# Designing a minibinder for a membrane-anchored ubiquitin-fold protein

A tryptophan, the second of an adjacent pair, stands out on a helix near the end of the target, a membrane-anchored ubiquitin-fold protein from a flowering plant. The binding site spans this helix and a set of strands.

Target sequence: MSAAQDQLEIKFRLIDGTDIGPKSFSAATSVATLKENILAQWPKEKDNGPRTVKDVKLISAGRILENNRTVAECRSPLCDIPGGVTTMHVVVQPPAQEKDKDWWLLTILKLVK

Starting minibinder, 87 residues: SNLSKKEKALIRKLAIEVVKAFKEKDPIKILKTLIELVKVFAKSEELFYEEREELLIILVANGMSESDINGMFQILRILYEKYKRSQ

Folding the sequences together gives this model.
Amino acid sequence: MSAAQDQLEIKFRLIDGTDIGPKSFSAATSVATLKENILAQWPKEKDNGPRTVKDVKLISAGRILENNRTVAECRSPLCDIPGGVTTMHVVVQPPAQEKDKDWWLLTILKLVK
Amino acid sequence: SNLSKKEKALIRKLAIEVVKAFKEKDPIKILKTLIELVKVFAKSEELFYEEREELLIILVANGMSESDINGMFQILRILYEKYKRSQ
């Protein structure tokens, strides 16, 4: 990729349909950094905003984006138009409590085999 | 390749039912609900992957863990393949 194509316009869509951005980010920007920007730009008039990066889930191209990935690693050619605005969906979710792993999965796998 | 408003509404309803079944810790209800989801997705050969984002947003917004969501998609893939072979 040339240096001119390392910038993406990203629009963050909240669950109520409002948007933060669009704002330009380097393709090397981490998902964690995107979440920091979302925290910093959360509309003050909205209640129950995220308090930390851990409360923010970003969803794009049918995947939950991992904090340690870059924007470049999360791009989908099926959803991205060159020069267009990428929409990422923002869901505020407190960290889940760890539960007994896969109690239900093994049971269901036995039923569907 | 486009889901109707009725189909999107059904996916939203089934997603909420999946969340409820997980909260109740009822694997039979989980399986039954996932089977109904497969029937909705199987109406379009290409929509299963394109409409996954809507399902995912609802599941995450309703508090499902990433681990449970990943396991759920594993089961959905198995059910989808079985459903296609039975047609």

At the start, binder helix 3 lies across the target strands around I59, while binder helices 1, 2 and 4 meet the target helix bearing W103 and W104. All structures and binding effects here are computed rather than measured. Substitutions are always in the binder, and each design is built on and compared with the best design so far.

Design 1. Q: Is predicted binding to the target preserved with K25R, P27L, E53D and D68N? A: Preserved and improved. In binder helix 2, L27 keeps proline's contacts and adds target W104. Binder N68 retains the hydrogen bond to that tryptophan and also packs against it, while R25 stays on target W103. The shorter D53 still hydrogen-bonds to the backbone of target A61 and G62. Fuller burial of the tryptophan may explain the gain, though no substitution is tested alone. All four carry forward.

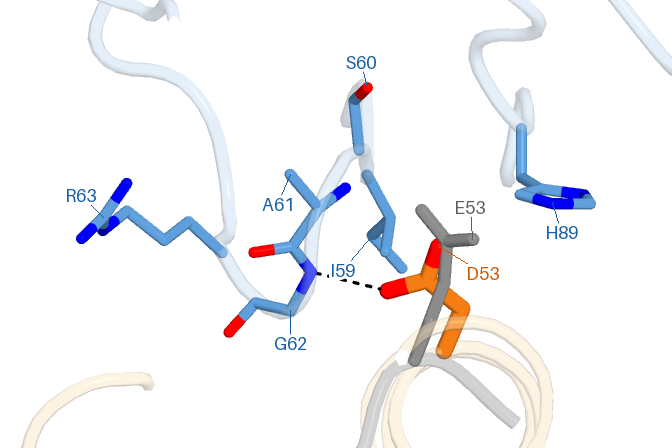
E53D near target I59, S60, A61, G62, R63 and H89, with the old side chain gray, the new one orange and target residues blue. Dashes in these pictures mark polar contacts in a single prediction; the description keeps to bonds found in a majority of the models.

Design 2. Q: What is the impact of I57R and E66L on binding strength? A: Predicted strength falls sharply, and the binder cannot be placed reliably. Binder I57 normally sits among target I15, I59, H89 and V91, a mostly nonpolar patch that probably suits a charged arginine poorly. Replacing binder E66, beside target I64, may also contribute. Neither is kept.

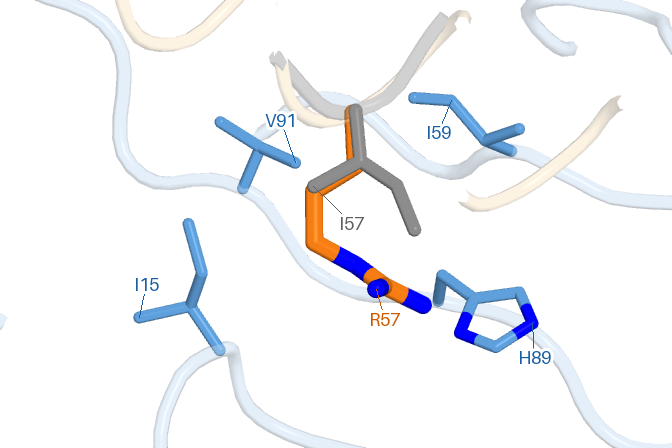
I57R laid onto the earlier design's pose, with target I15, I59, H89 and V91.

Design 3. Q: L27F, L56I, E66Y and G71S would impair recognition of the target. True? A: True, predicted recognition is severely impaired, and the set is dropped. Before the change, binder L56 fits against target I59, G62, R63 and I64, and binder G71 grazes target W104 and L105. Different branching or added bulk could spoil the fit, but there is no dependable structure to show it.

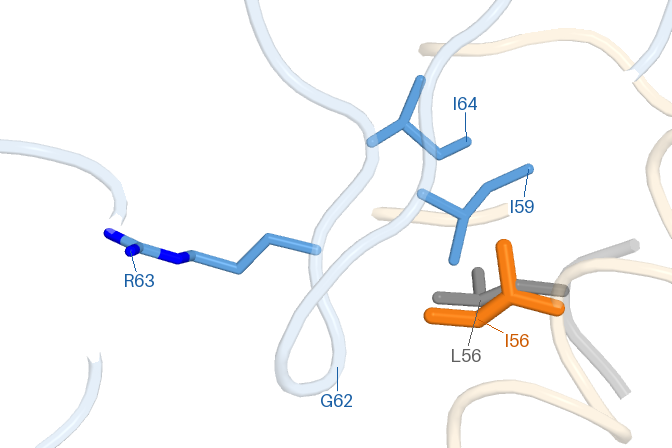
L56I with target I59, G62, R63 and I64.

Design 4. Q: Can E7D, L27I, N68D and Q74M be regarded as beneficial for engaging the target? A: No, they are predicted to be inconsequential. Binder I27 reaches the same four target residues as leucine, and D68 keeps the hydrogen bond to target W104, as expected of similarly shaped side chains. Binder positions 7 and 74 make little or no contact either way. None is retained.

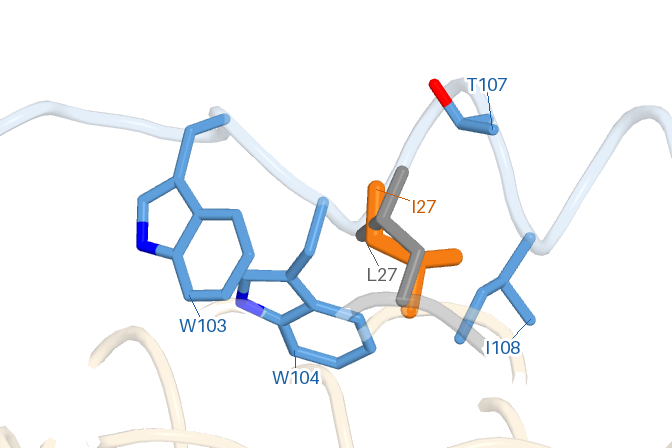
L27I with target W103, W104, T107 and I108.

Design 5. Q: Would F22P, L31Y, D53Q and S67N leave the binder binding any differently from the best design so far? A: No, essentially no differently in the prediction. Binder Y31 settles against target I108, L111 and V112, but N67 loses serine's hydrogen bond to target D102, and position 22 trades target W104 for W103. Binder Q53 keeps the bonds to the target backbone. Gains and losses may cancel, and the set is left behind.

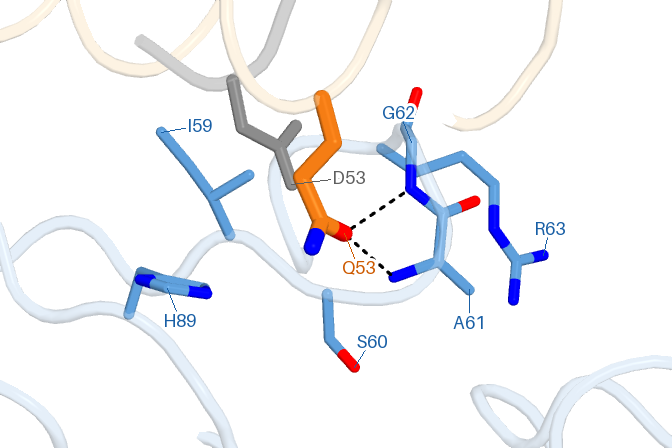
D53Q with target I59, S60, A61, G62, R63 and H89.

Design 6. Q: Is binding preserved in the E51I, A61H variant? A: It is predicted to be preserved and improved. In binder helix 3, alanine 61 only brushes target I15 and V91, whereas the larger histidine rests against I15. Binder position 51 makes no lasting target contact before or after. The added packing is a plausible cause, although an indirect effect of E51I remains possible. Both carry forward.

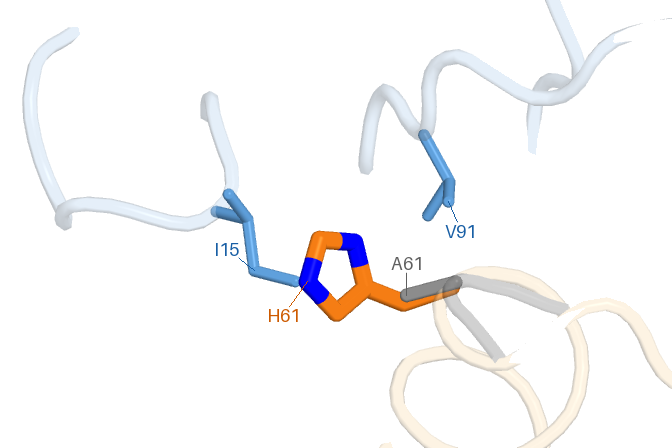
Binder A61H with target I15 and V91.

Design 7. Q: How do M64F and I78K affect binding strength? A: Computed strength is about the same. Binder loop position 64 bonds to target Q93 through its backbone, which either residue can supply. In helix 4, K78 touches target L109 as well as V112, perhaps because lysine's long carbon stem can stand in for isoleucine. Binder E66 loses its salt bridge with target K57. Neither substitution is kept.

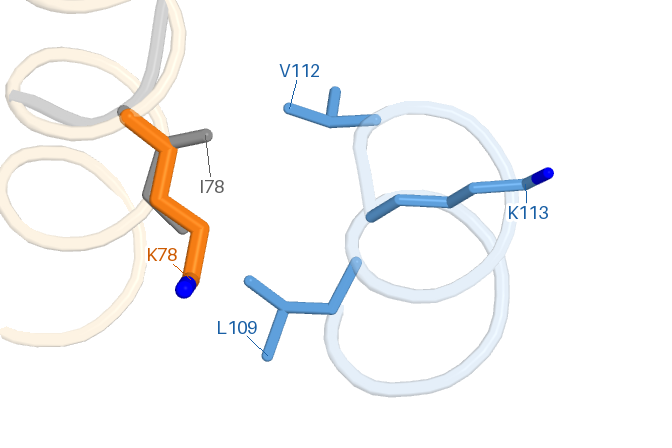
I78K with target L109, V112 and K113.

Design 8. Q: L56D and V60Q would impair recognition of the target. True? A: True, modelled recognition suffers greatly, and no trustworthy complex emerges. Binder L56 and V60 lie a turn apart on helix 3 and together cover target I59, I64 and V91. Pressing a carboxylate and an amide onto those oily side chains would probably strip away their water with little in return. Both are discarded.

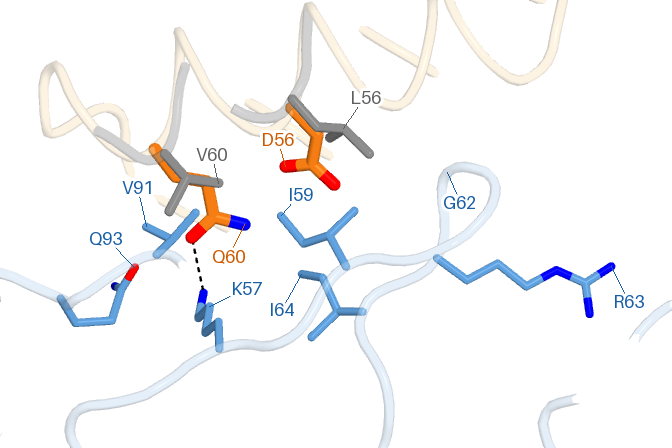
V60Q and L56D with target K57, I59, G62, R63, I64, V91 and Q93.

Design 9. Q: Can R25H and L27R be regarded as beneficial for engagement? A: No, they are predicted to be detrimental. Binder H25 stays on target W103 but lacks arginine's salt bridge to target D100. Binder R27 keeps target T107 and I108 while losing both tryptophans. The missing charge pair or the new charge on a largely nonpolar surface could be responsible. Neither carries forward.

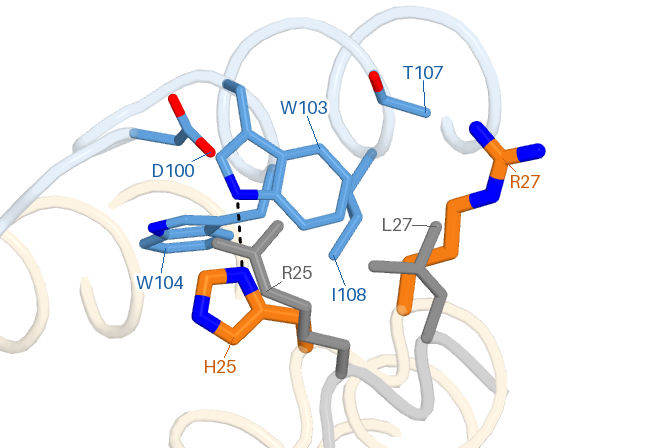
L27R and R25H with target D100, W103, W104, T107 and I108.

Design 10. Q: Would I57T and N68Y make the binder bind any differently? A: Yes, it is expected to bind more weakly. The smaller, more polar T57 keeps target H89 but loses I15 and V91. Binder Y68 moves its hydrogen bond from target W104 to W103 and packs against D100 and W104. Those contacts may fail to repay the thinner cover over the strands. The pair is dropped.

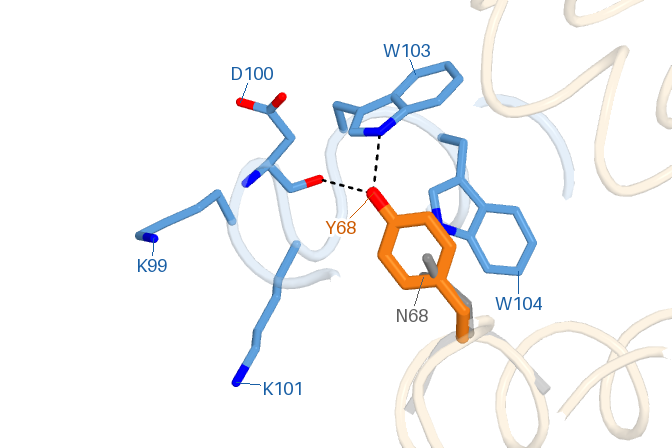
N68Y with target K99, D100, K101, W103 and W104.

Design 11. Q: Is binding preserved with V18F and I75V? A: Preserved and improved, according to the prediction. In binder helix 1, F18 just reaches target W104, where valine has no steady contact. In helix 4, V75 gives up target L105 but holds W104, I108 and L109. Binder F22 gains target W103, and binder I30 shifts from target I108 to W104, suggesting a better fit around the tryptophans. Both carry forward, their separate shares unknown.

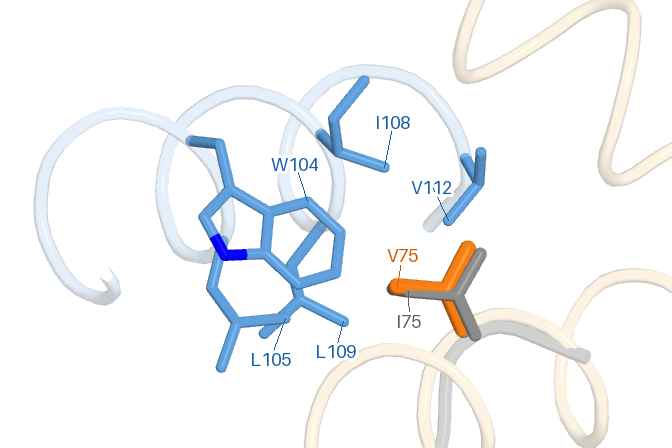
I75V with target W104, L105, I108, L109 and V112.

Design 12. Q: What impact do Y49W and G71M have on binding strength? A: Predicted strength decreases. In binder helix 3, Y49 spans target A61, L78 and C79, but tryptophan meets only L78. Binder M71 adds contacts with target D102 and L105, yet may crowd a spot where glycine lets the helices approach closely. Neither is retained.

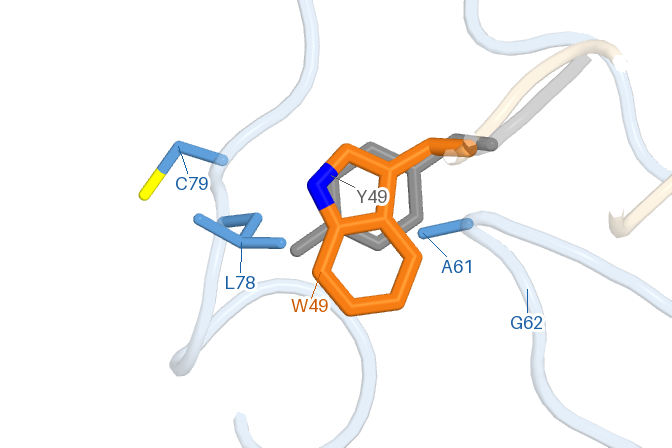
Y49W with target A61, G62, L78 and C79.

Design 13. Q: L27S and L79Y would impair recognition. True? A: Not true; predicted recognition stays steady. Binder S27 gives up leucine's packing and merely skims target T107. Binder Y79 exchanges contact with target V112 for a hydrogen bond to the backbone of target L111. Binder F18 and L31 gain packing that may compensate, but the contacts do not clearly explain this tolerance. The pair is not kept.

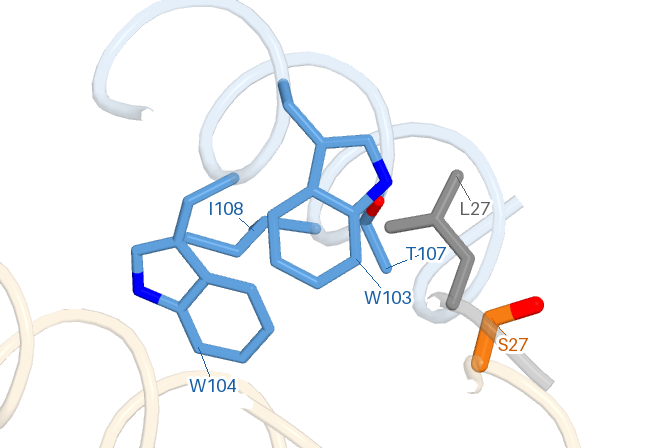
L27S with target W103, W104, T107 and I108.

Design 14. Q: Can F22W and L27M be counted as beneficial for engagement? A: No, their computed effect is negligible. Binder W22 meets both target tryptophans, as phenylalanine does, and M27 reproduces leucine's contacts. One aromatic ring and one flexible nonpolar chain apparently serve as well as those they replace. The best design so far is unchanged.

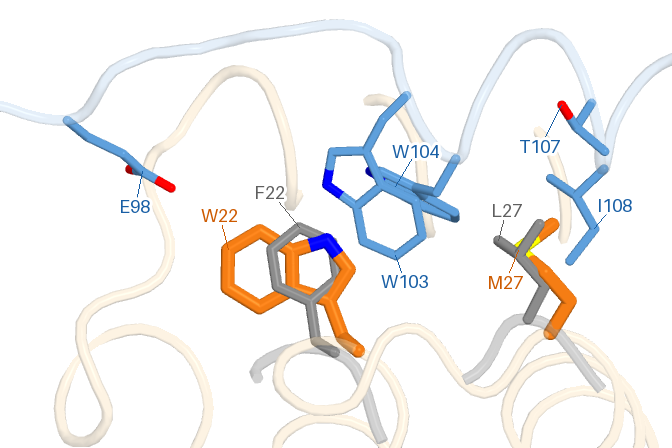
L27M and F22W with target E98, W103, W104, T107 and I108.

Design 15. Q: Would the binder bind any differently with I30F, L31D, Y49A and I57M? A: Yes, far more weakly in the prediction. Binder A49 loses all of tyrosine's contacts, M57 loses target V91, and D31 holds nothing steadily. Although binder F30 adds target W103 and T107, the binder shifts and its L27 leaves target W104, T107 and I108. Both halves of the interface seem disturbed, and all four are discarded.

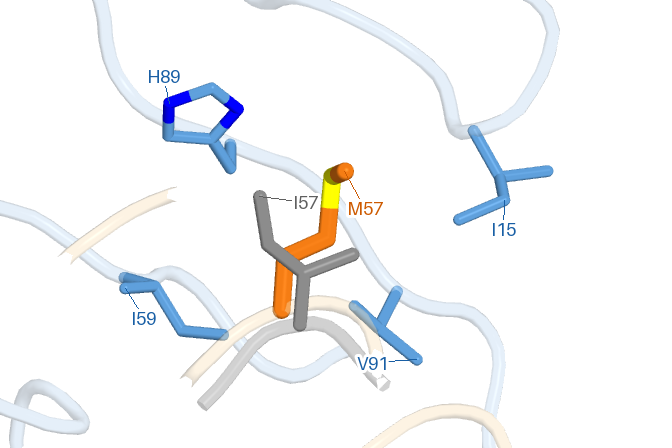
I57M with target I15, I59, H89 and V91.

Design 16. Q: Is binding preserved with F22I, I30R, L56A and S65T? A: No, predicted binding is greatly reduced. Binder A56 reaches only target I59, leaving G62, R63 and I64. Binder I22 loses target W103, R30 brings a charge beside target W104, and binder L27 loses both tryptophans. Loop position 65 stays off the interface. Poorer packing on both surfaces is the likely cause, and none is kept.

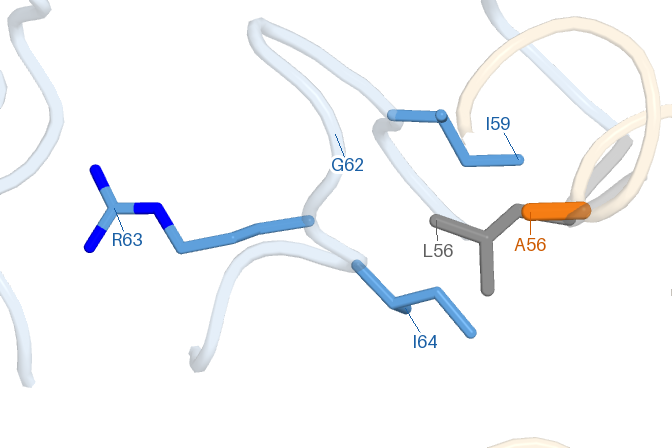
L56A with target I59, G62, R63 and I64.

Design 17. Q: What do L27Y and L56F do to binding strength? A: Modelled strength drops steeply. Binder Y27 leaves the target tryptophans and only grazes target L111. Binder F56 keeps leucine's partners, but nearby Y49 and R52 lose their hold on target A61 and G62. The rings may be too bulky for these positions. Neither carries forward.

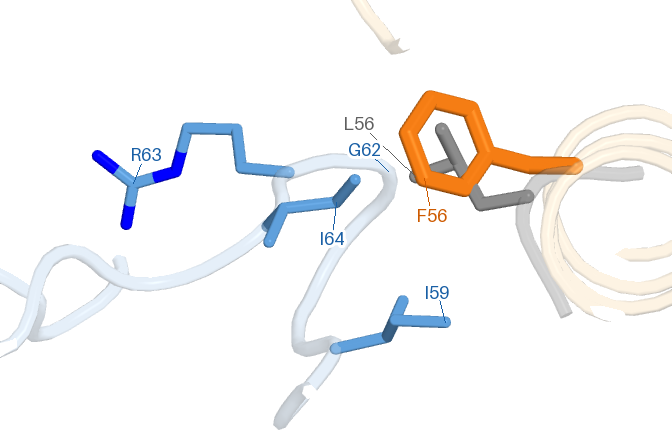
L56F with target I59, G62, R63 and I64.

The overall best is design 11, which carries V18F, K25R, P27L, E51I, E53D, A61H, D68N and I75V. It is predicted to bind far better than the start, with a confidently modelled interface.

Final sequence: SNLSKKEKALIRKLAIEFVKAFKERDLIKILKTLIELVKVFAKSEELFYEIRDELLIILVHNGMSESNINGMFQVLRILYEKYKRSQ

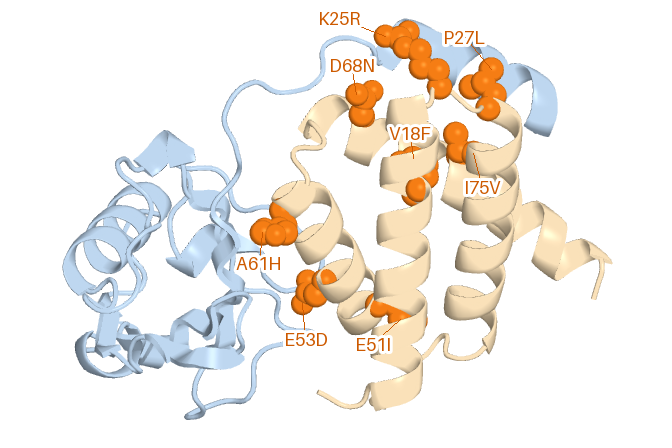
The final complex, with the target pale blue, the binder pale orange and side chains that differ from the start as orange spheres.

Against the target strands, the predictions favor aliphatic side chains on binder helix 3: L56, I57 and V60, covering target I15, I59, I64 and V91. Binder Y49 and H61 extend this patch, R52 and D53 hydrogen-bond to the backbone of target G62, and binder E66 pairs with target K57.

Around target W103 and W104, they favor nonpolar packing from binder F22, L27, I30 and V75, with R25 at the edge and asparagine or aspartate at 68 as a hydrogen-bond partner. Binder I78, L79 and K82 meet target V112. Binder position 27 accepts isoleucine, methionine and, in one combination, serine.

The predictions disfavor replacing binder L56 or I57, putting an aromatic ring or arginine at 27 or 30, enlarging G71, and exchanging Y49, V60 or E66. Each warning comes from substitutions made in groups, so the broadest lesson is to keep charge off the nonpolar core and match side-chain size to the available space.